The target was the proteinase inhibitor I42 chagasin domain-containing protein from Flavobacteriaceae.

Target sequence: MLSIGLVTIGCGRPITKNDNGRIIELSEDDVFTIKLKEPVQSEYEWSIVSKNNHIKLTEPIIRNDTDISTEFTFEFKTVGTGEDFLKLVYTNGPFIKDSFELRVIVGTIGRIEANER

Starting antibody Fv (heavy chain H: and light chain L:, each numbered sequentially): VH: QVQLVQSGAEVKETGESLNISCKVSGNNFDFYSYSWVRQMPGNGLEWMGRIYLLFNKINYRPSFQGHVTISADKSTSTAYLQWRSLKASDTAMYYCARHPLYEVNEDDEDDGEDIWGQGTMVTVSS VL: EIVMTQSPLTLPVTPGAPASISCRSSQSLVHVDGISVLDWYLQKPGQSPQLLIYLASNRASGVPDRFSGSGSGTDFTLKISRVEAEDVGVYYCMQFLGLSDFGQGTRLEIK

Predicted structure:
Amino acid sequence: MLSIGLVTIGCGRPITKNDNGRIIELSEDDVFTIKLKEPVQSEYEWSIVSKNNHIKLTEPIIRNDTDISTEFTFEFKTVGTGEDFLKLVYTNGPFIKDSFELRVIVGTIGRIEANER
Amino acid sequence: QVQLVQSGAEVKETGESLNISCKVSGNNFDFYSYSWVRQMPGNGLEWMGRIYLLFNKINYRPSFQGHVTISADKSTSTAYLQWRSLKASDTAMYYCARHPLYEVNEDDEDDGEDIWGQGTMVTVSS
Amino acid sequence: EIVMTQSPLTLPVTPGAPASISCRSSQSLVHVDGISVLDWYLQKPGQSPQLLIYLASNRASGVPDRFSGSGSGTDFTLKISRVEAEDVGVYYCMQFLGLSDFGQGTRLEIK
């Protein structure tokens, strides 16, 4: 069984695809950023498909195209204590190419019991 | 067995509103897309639009944009096609159809299966 | 809009003979991942359309082996190796690369 540990987000470090399936723990009114990088000229888009009650986007999703890649930036702010299961999907029409999941715990400070997983 | 059951035939006049429905039995309503297809008397099939429930996205054929509204109610597993103001040229059979989503990199995902409703005949007199 | 052109529009066939229906698109139907997004449907008299072939060449569940699809890009073919009386109806190709478009239909008849 792969170990799933608590990930403490450092100041200013964005969450990337390498954090897929992880758990993050934040306080109320914290911000965090997800950056998802894809090959250039993709007709695919990342979008939010989960219903979330404790995080919200602070800005529209940012798509930055370069000659070699496309990067999608999601800026979130935590609102109220609780837990969200964030899910993003990378789609074009009926085709789903990738997904990203993140468990977000808000306002719970200090402890996540590893054995409860 | 999954079924798409459409609302009954309608006889209307030009300028009236109309809402026809497509109720989907079974589970996983949210994990499919749904199209509306028009077939005018004696004619072929014409795609009108599609709703992707997973992404909350709706695509319309441009000729139907603004004339019809496609929507769905996840709590009742029902897709809808709505007119605010019917035209005589809206006289046709209307089908709903369920379409799969395809996961590009999964070897063990189920193949897609299209399932069609029985049709709703709409007659619009001027 | 992608124009989908079927030929022939009417296809009389002797029972037991093979049949072939062509579908051509005005643009390539190859999705960015190399998949041709083209389905084939049959509408039997008085019935709703039913799926025969999906993604150009995959036979839908319950469809007899005598039906096959081939082609990619802009040129697609539906073949019936031995036509039976139950195959009568109108055959449609449909693209779904972005929006969707049907061909005009091919009416298959037993002569």
């Amino acid at each position: 069984m792969l170990s799933i540990g608590l990930v403490t987000i450092g100041c200013g470090r964005p969450i990337t695809k390498n954090d897929n399936g992880r758990i993050i723990e934040l306080s109320e009114d914290d911000v965090f950023t997800i950056k998802l990088k894809e090959p250039v000229q993709s007709e695919y888009e990342w979008s939010i498909v989960s219903k979330n009650n404790h995080i919200k986007l602070t800005e529209p999703i940012i798509r930055n195209d370069t000659d070699i890649s496309t990067e999608f930036t999601f800026e979130f702010k935590t609102v109220g204590t609780g837990e969200d299961f964030l899910k993003l999907v990378y789609t074009n029409g009926p085709f789903i190419k990738d997904s990203f999941e993140l468990r977000v715990i808000v306002g719970t400070i200090g402890r996540i019991e590893a054995n409860e997983r | 067995q999954v079924q798409l059951v459409q609302s009954g035939a309608e006889v209307k006049e030009t300028g009236e509103s109309l809402n026809i429905s497509c109720k989907v039995s079974g589970n996983n309503f949210d994990f499919y897309s749904y199209s509306w297809v028009r077939q005018m008397p004696g004619n072929g099939l014409e795609w009108m639009g599609r709703i992707y429930l997973l992404f909350n996205k709706i695509n319309y054929r441009p000729s139907f944009q603004g004339h019809v509204t496609i929507s769905a109610d996840k709590s009742t597993s029902t897709a809808y096609l709505q007119w605010r103001s019917l035209k005589a040229s809206d006289t046709a059979m209307y089908y709903c159809a369920r379409h799969p989503l395809y996961e590009v990199n999964e070897d063990d995902e189920d193949d897609g299966e299209d399932i069609w409703g029985q049709g709703t005949m709409v007659t619009v007199s001027s | 809009e992608i124009v989908m052109t079927q030929s022939p529009l009417t296809l009389p066939v002797t029972p037991g003979a093979p049949a072939s229906i062509s579908c051509r698109s005005s643009q390539s139907l190859v999705h960015v991942d190399g998949i041709s997004v083209l389905d084939w449907y049959l509408q039997k008299p008085g019935q709703s359309p039913q799926l025969l072939i999906y993604l150009a060449s995959n036979r839908a569940s319950g469809v007899p082996d005598r039906f096959s699809g081939s082609g990619s890009g802009t040129d697609f073919t539906l073949k019936i190796s031995r036509v039976e009386a139950e195959d009568v109806g109108v055959y449609y190709c449909m693209q779904f690369l972005g929006l969707s478009d049907f061909g005009q239909g091919t009416r298959l008849e037993i002569k």

Nothing was measured in the laboratory: all structures were predicted, and each effect was judged by how the model scored the interface.

## Design 1

Combining H:P100I, H:Y102W, H:N105W and L:L55G gave a design that scored far below the starting Fv, the first template. In that template, H:Tyr102 in CDR-H3 made main-chain hydrogen bonds with target Pro94 and Ile96 and packed against Pro94 and Phe95. H:Asn105 bonded to the backbone of target Lys97, while H:Pro100 and L:Leu55 made only marginal contact. The variant could not be placed reliably, leaving the cause unresolved.

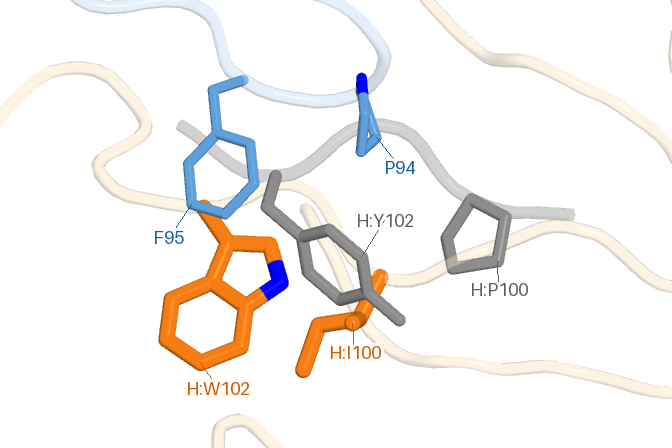
H:Y102W and H:P100I near target Pro94 and Phe95, with old side chains gray, new ones orange and target residues blue. Throughout, dashed lines are the polar contacts of just the one model drawn; the text counts only contacts that most of the models share.

## Design 2

With H:Y102F and H:E103D, computed binding was essentially unchanged, and the template was kept. H:Phe102 reproduced the tyrosine's backbone bonds and packing, suggesting that the hydroxyl was dispensable. Either acid at H:103 only grazed target Ile96.

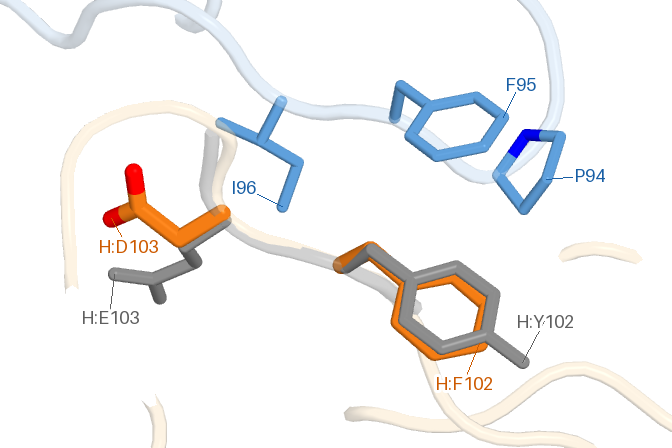
H:Y102F and H:E103D beside target Pro94, Phe95 and Ile96.

## Design 3

The pair H:Y52L and H:Y102N was far inferior by the score. H:Tyr52 in CDR-H2 had rested on target Gly93 and Pro94, so both changes removed rings from the same target loop. Aromatic faces pack well against proline, which may explain the loss, although no dependable complex was predicted.

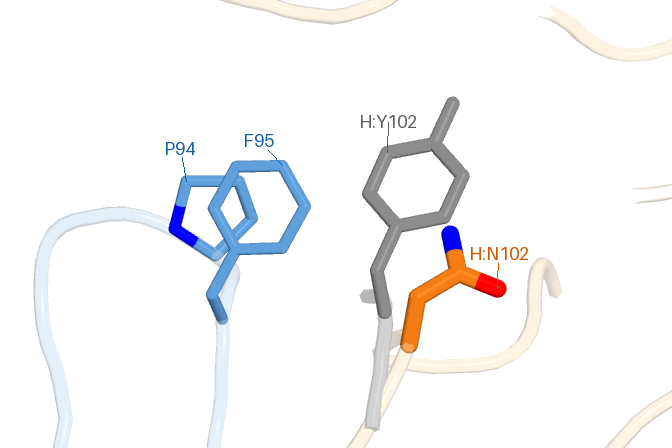
H:Y102N with target Pro94 and Phe95.

## Design 4

Computed binding went down sharply with H:Y102W, L:H31S and L:D33V. In the template's CDR-L1, L:His31 contacted target Tyr44, Asn92 and Phe95, while L:Asp33 hydrogen-bonded to Tyr44 and formed a salt bridge with Lys97. Valine could supply neither polar interaction, but the variant's placement was uncertain and any of the three changes may have contributed.

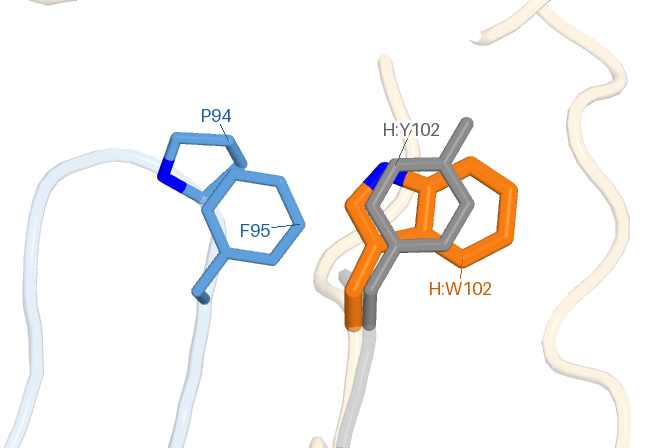
H:Y102W next to target Pro94 and Phe95.

## Design 5

A design carrying H:Y52R, H:L101I, H:Y102L and H:N105Q scored far below the template. Both tyrosines around target Pro94 were again replaced, and H:Leu101, which had packed against target Pro94 and Ile96, became β-branched. Poorer packing was plausible, though the model offered no reliable arrangement to check.

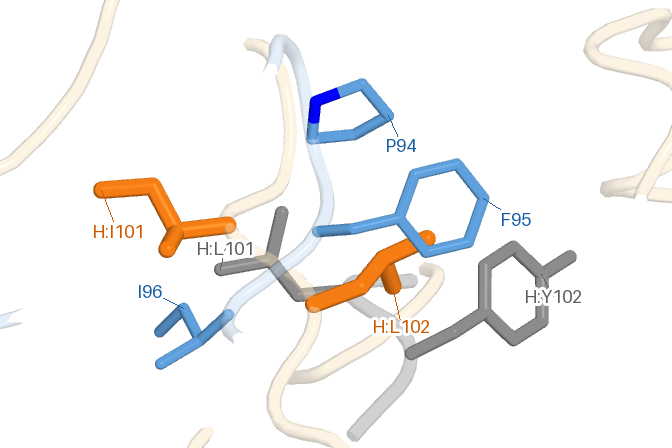
H:Y102L and H:L101I near target Pro94, Phe95 and Ile96.

## Design 6

With H:L53P and L:H31I, computed binding went up, and this design became the template. L:Ile31 kept only the histidine's contact with target Phe95, and H:53 made no persistent contact before or after. Their neighbours gained, however: H:Phe55 reached target Ile96, and L:Val32 formed a backbone hydrogen bond to target Glu43. Small adjustments of both loops may have helped, but neither change was tested alone.

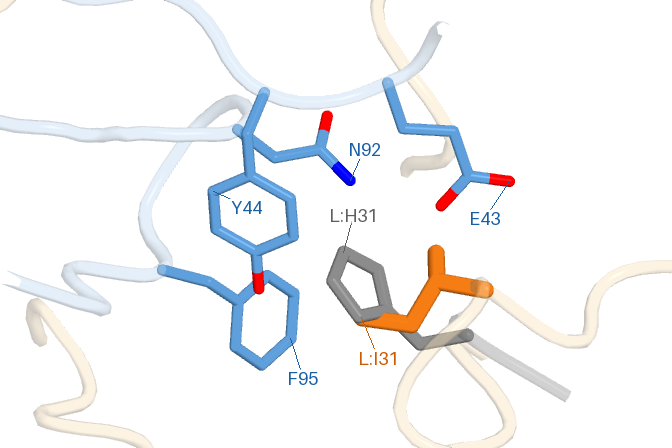
L:H31I among target Glu43, Tyr44, Asn92 and Phe95.

## Design 7

Together, H:Y102I, L:I31T and L:D33Y scored far below the new template. The changes removed the ring at H:102, made L:31 more polar beside target Phe95, and eliminated the charge paired with target Lys97. Without a trustworthy predicted complex, any replacement contacts remained unknown.

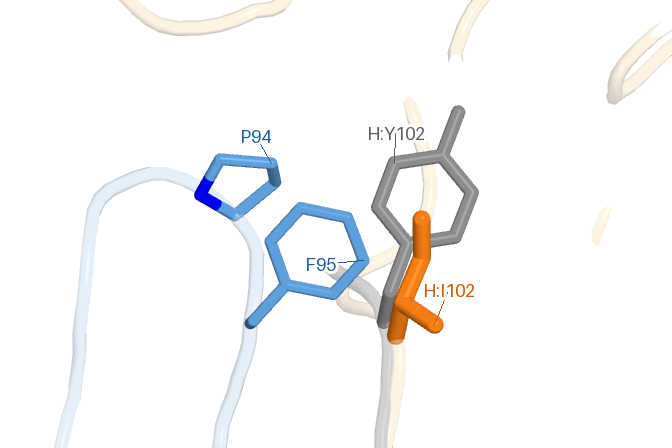
H:Y102I alongside target Pro94 and Phe95.

## Design 8

The light-chain changes L:I31W, L:V32P and L:L55D sent computed binding steeply down. L:Val32 had lain against target Glu43 and Tyr44, and proline next to a bulky tryptophan may have distorted this loop. L:Asp55 also introduced charge near target Phe95. Both explanations were tentative, since the binding geometry was unresolved.

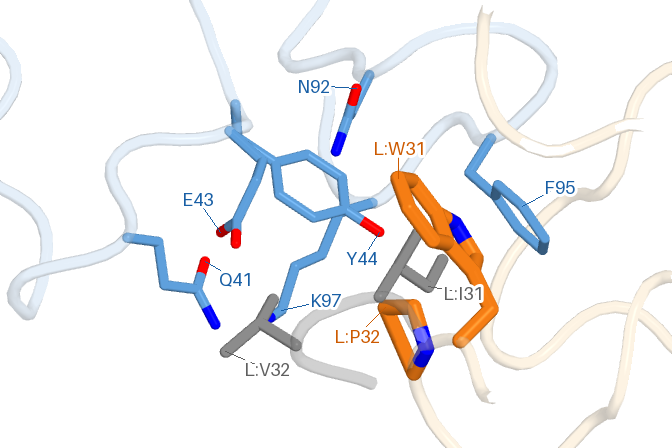
L:I31W and L:V32P with target residues including Glu43, Tyr44 and Phe95.

## Design 9

The double change H:Y102W and L:D33W proved greatly inferior by the score. Tryptophan at L:33 could not preserve the salt bridge to target Lys97, and at H:102 it may have been too large for the site that accepted phenylalanine. The model found no convincing fit to distinguish these possibilities.

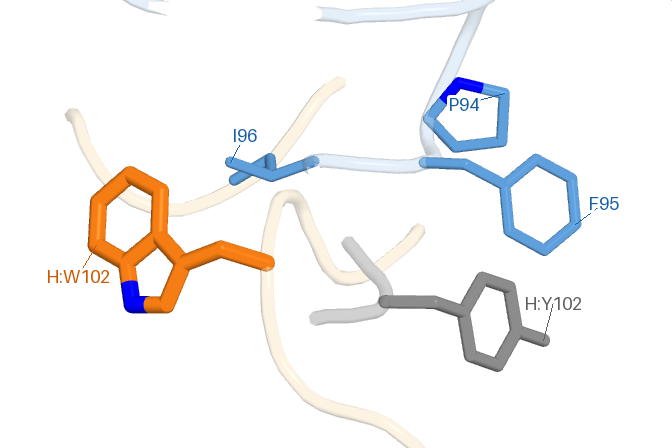
H:Y102W superimposed on the template's pose, with target Pro94, Phe95 and Ile96.

## Design 10

The combination of H:F31D, H:Y32F, H:N105G and L:I31N scored above the template and replaced it. Neither CDR-H1 position, H:31 or H:32, engaged the target steadily. H:Gly105 gave up the bond to target Lys97, L:Asn31 only brushed target Phe95, and L:Val32 lost its bond to target Glu43. The sole gain was renewed packing of H:Leu54 against target Val49, so the contacts did not readily explain the improvement.

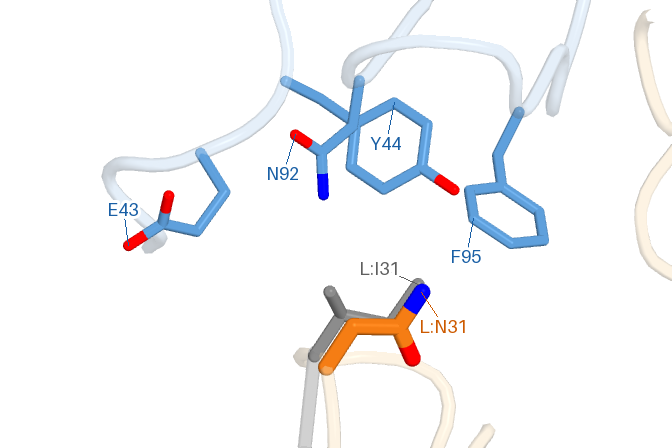
L:I31N near target Glu43, Tyr44, Asn92 and Phe95.

## Design 11

After H:Y52H, H:L101I, L:V32A and L:F96E, computed binding went far down. H:Tyr52, H:Leu101 and L:Phe96 had all touched target Pro94, a nonpolar surface probably ill suited to glutamate. Alanine at L:32 also offered less surface to target Glu43 and Tyr44. The new contacts could not be modelled with confidence.

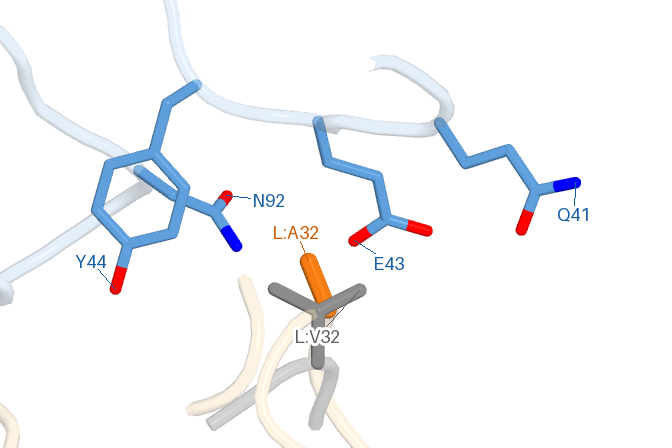
L:V32A beside target Gln41, Glu43, Tyr44 and Asn92.

## Design 12

The set H:Y52F, H:F55L, L:I35R and L:L55V was inferior by the score. H:Phe55 had covered target Val49, Val89, Thr91 and Ile96, whereas leucine only skimmed that area. H:Phe52 retained target Gly93 but lost Pro94. L:Arg35 still packed against target Phe95, which L:Val55 no longer reached. Looser CDR-H2 packing, with no new bond in exchange, was a possible cause.

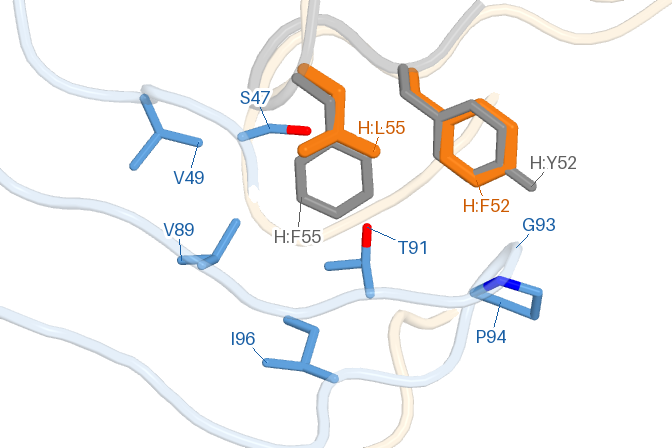
H:F55L and H:Y52F with target residues including Val49, Val89, Thr91, Gly93 and Pro94.

## Design 13

Computed binding went up with H:F55N, H:E103I and L:S36T, and all three were carried forward. H:Asn55 traded the phenylalanine's packing for a hydrogen bond to target Ser47. Leucine's side chain could not make this bond, which may explain why the two replacements fared differently. H:Ile103 stayed marginal to target Ile96 and L:Thr36 had no stable contact, although neither could be excluded as a contributor.

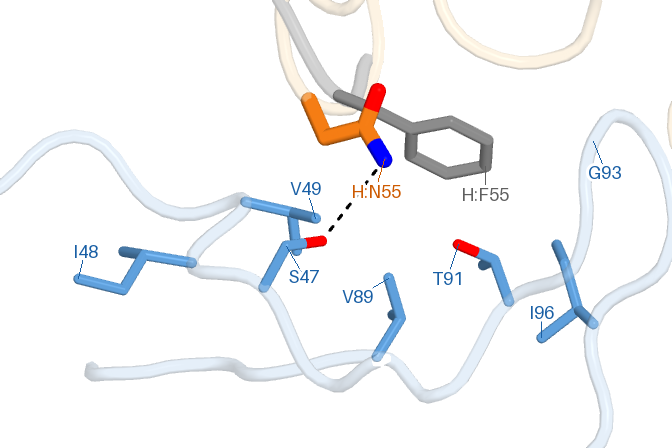
H:F55N near target residues including Ser47, Val49, Val89 and Thr91.

## Design 14

Introducing H:N56S, L:A60G and L:G98K left the score about level, and none was retained. L:Lys98 formed a new salt bridge with target Glu43, while the other two positions remained out of steady contact. The cost of desolvating the charges may have offset their attraction.

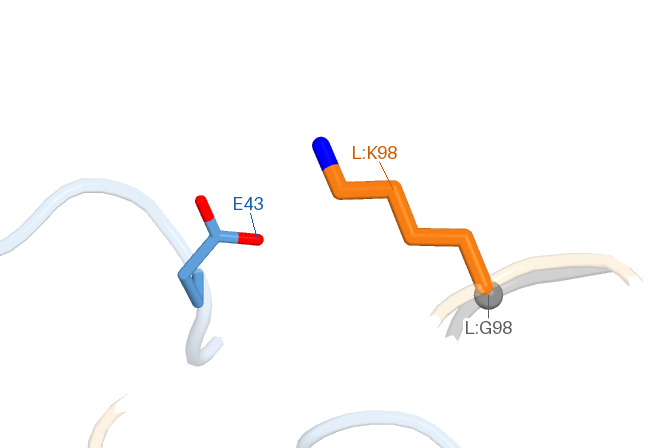
L:G98K and target Glu43.

## Design 15

The design with H:Y52F and L:D33L scored far below the template. Here H:Phe52 preserved packing against target Gly93 and Pro94. L:Leu33, however, lost the hydrogen bond to target Tyr44 and the salt bridge to Lys97, settling against Phe95 instead. H:Val104 also lost contact with target Phe95, and L:Val32 with target Glu43. This pattern implicated the missing aspartate, without isolating it.

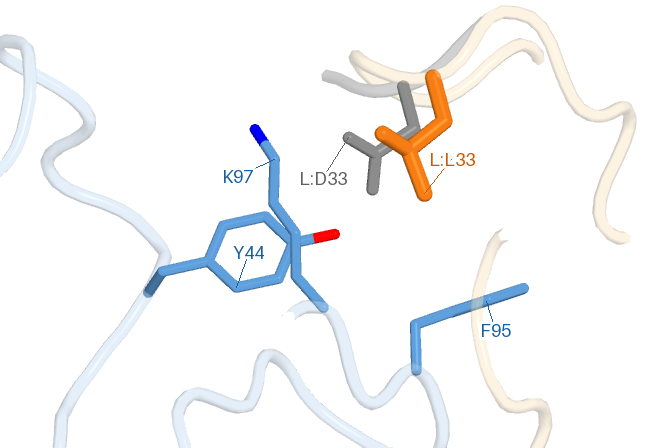
L:D33L among target Tyr44, Phe95 and Lys97.

## Design 16

Computed binding held roughly steady with H:D110N and H:E113D, so the template stood. Neither CDR-H3 position made lasting target contact in either form, consistent with the neutral result. H:Tyr102 ceased to pack against target Pro94, at no evident cost.

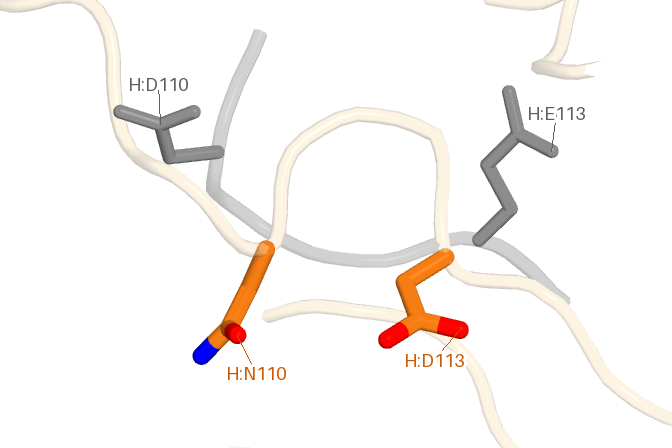
H:D110N and H:E113D, with no target residue near enough to draw.

## Design 17

The changes H:L54G, H:I103S and L:D33L produced a design far inferior by the score. Glycine removed the side chain that had met target Val49, serine replaced a residue only grazing target Ile96, and leucine again removed the carboxylate serving target Tyr44 and Lys97. No reliable complex emerged, but the result agreed with the other replacements of L:Asp33.

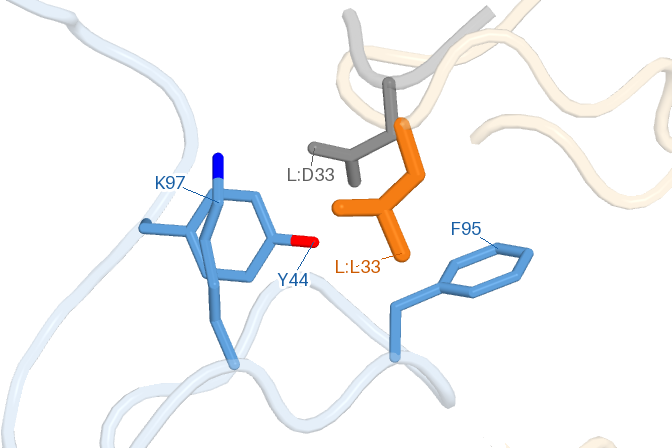
L:D33L overlaid on the template's pose, with target Tyr44, Phe95 and Lys97.

## What the predictions favored

Design 13 was the best overall, scoring far above the start with a confidently predicted interface. It carried H:F31D, H:Y32F, H:L53P, H:F55N, H:E103I, H:N105G, L:H31N and L:S36T.

Final sequence: VH: QVQLVQSGAEVKETGESLNISCKVSGNNFDDFSYSWVRQMPGNGLEWMGRIYPLNNKINYRPSFQGHVTISADKSTSTAYLQWRSLKASDTAMYYCARHPLYIVGEDDEDDGEDIWGQGTMVTVSS VL: EIVMTQSPLTLPVTPGAPASISCRSSQSLVNVDGITVLDWYLQKPGQSPQLLIYLASNRASGVPDRFSGSGSGTDFTLKISRVEAEDVGVYYCMQFLGLSDFGQGTRLEIK

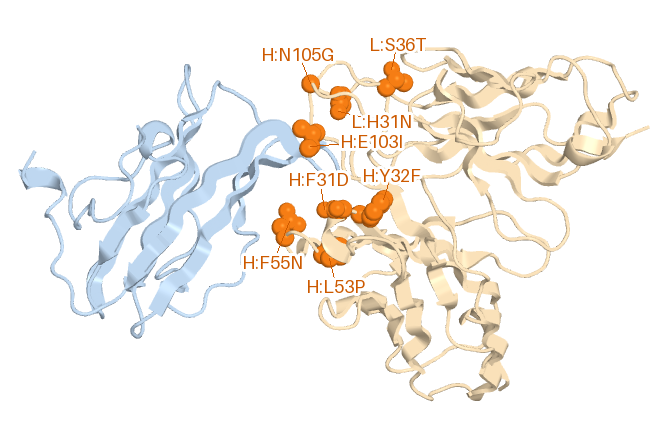
The final complex, with the target pale blue, the binder pale orange and side chains differing from the start as orange spheres.

The predictions favored a binder that enclosed target Pro94, Phe95 and Ile96. H:Tyr102 and H:Val104 paired with this segment's backbone, while aromatic H:Tyr52 and L:Phe96 and aliphatic H:Leu101, L:Ile35 and L:Val37 packed around it. Tyrosine or phenylalanine suited H:102. Around this core, the preferred design used aspartate at L:33 for target Tyr44 and Lys97, a small hydrogen-bonding amide at H:55 for target Ser47, and nonpolar side chains at H:54 and L:32 for target Val49 and Tyr44, respectively. H:Lys57 added a salt bridge to target Glu45, though its value was untested.

The predictions argued against replacing L:Asp33 with nonpolar or aromatic residues, placing tryptophan or a nonaromatic residue at H:102, and stripping the rings from around target Pro94. An extra peripheral salt bridge brought no evident gain. Because every design combined changes, these preferences remained inferences, strongest where the same pattern recurred.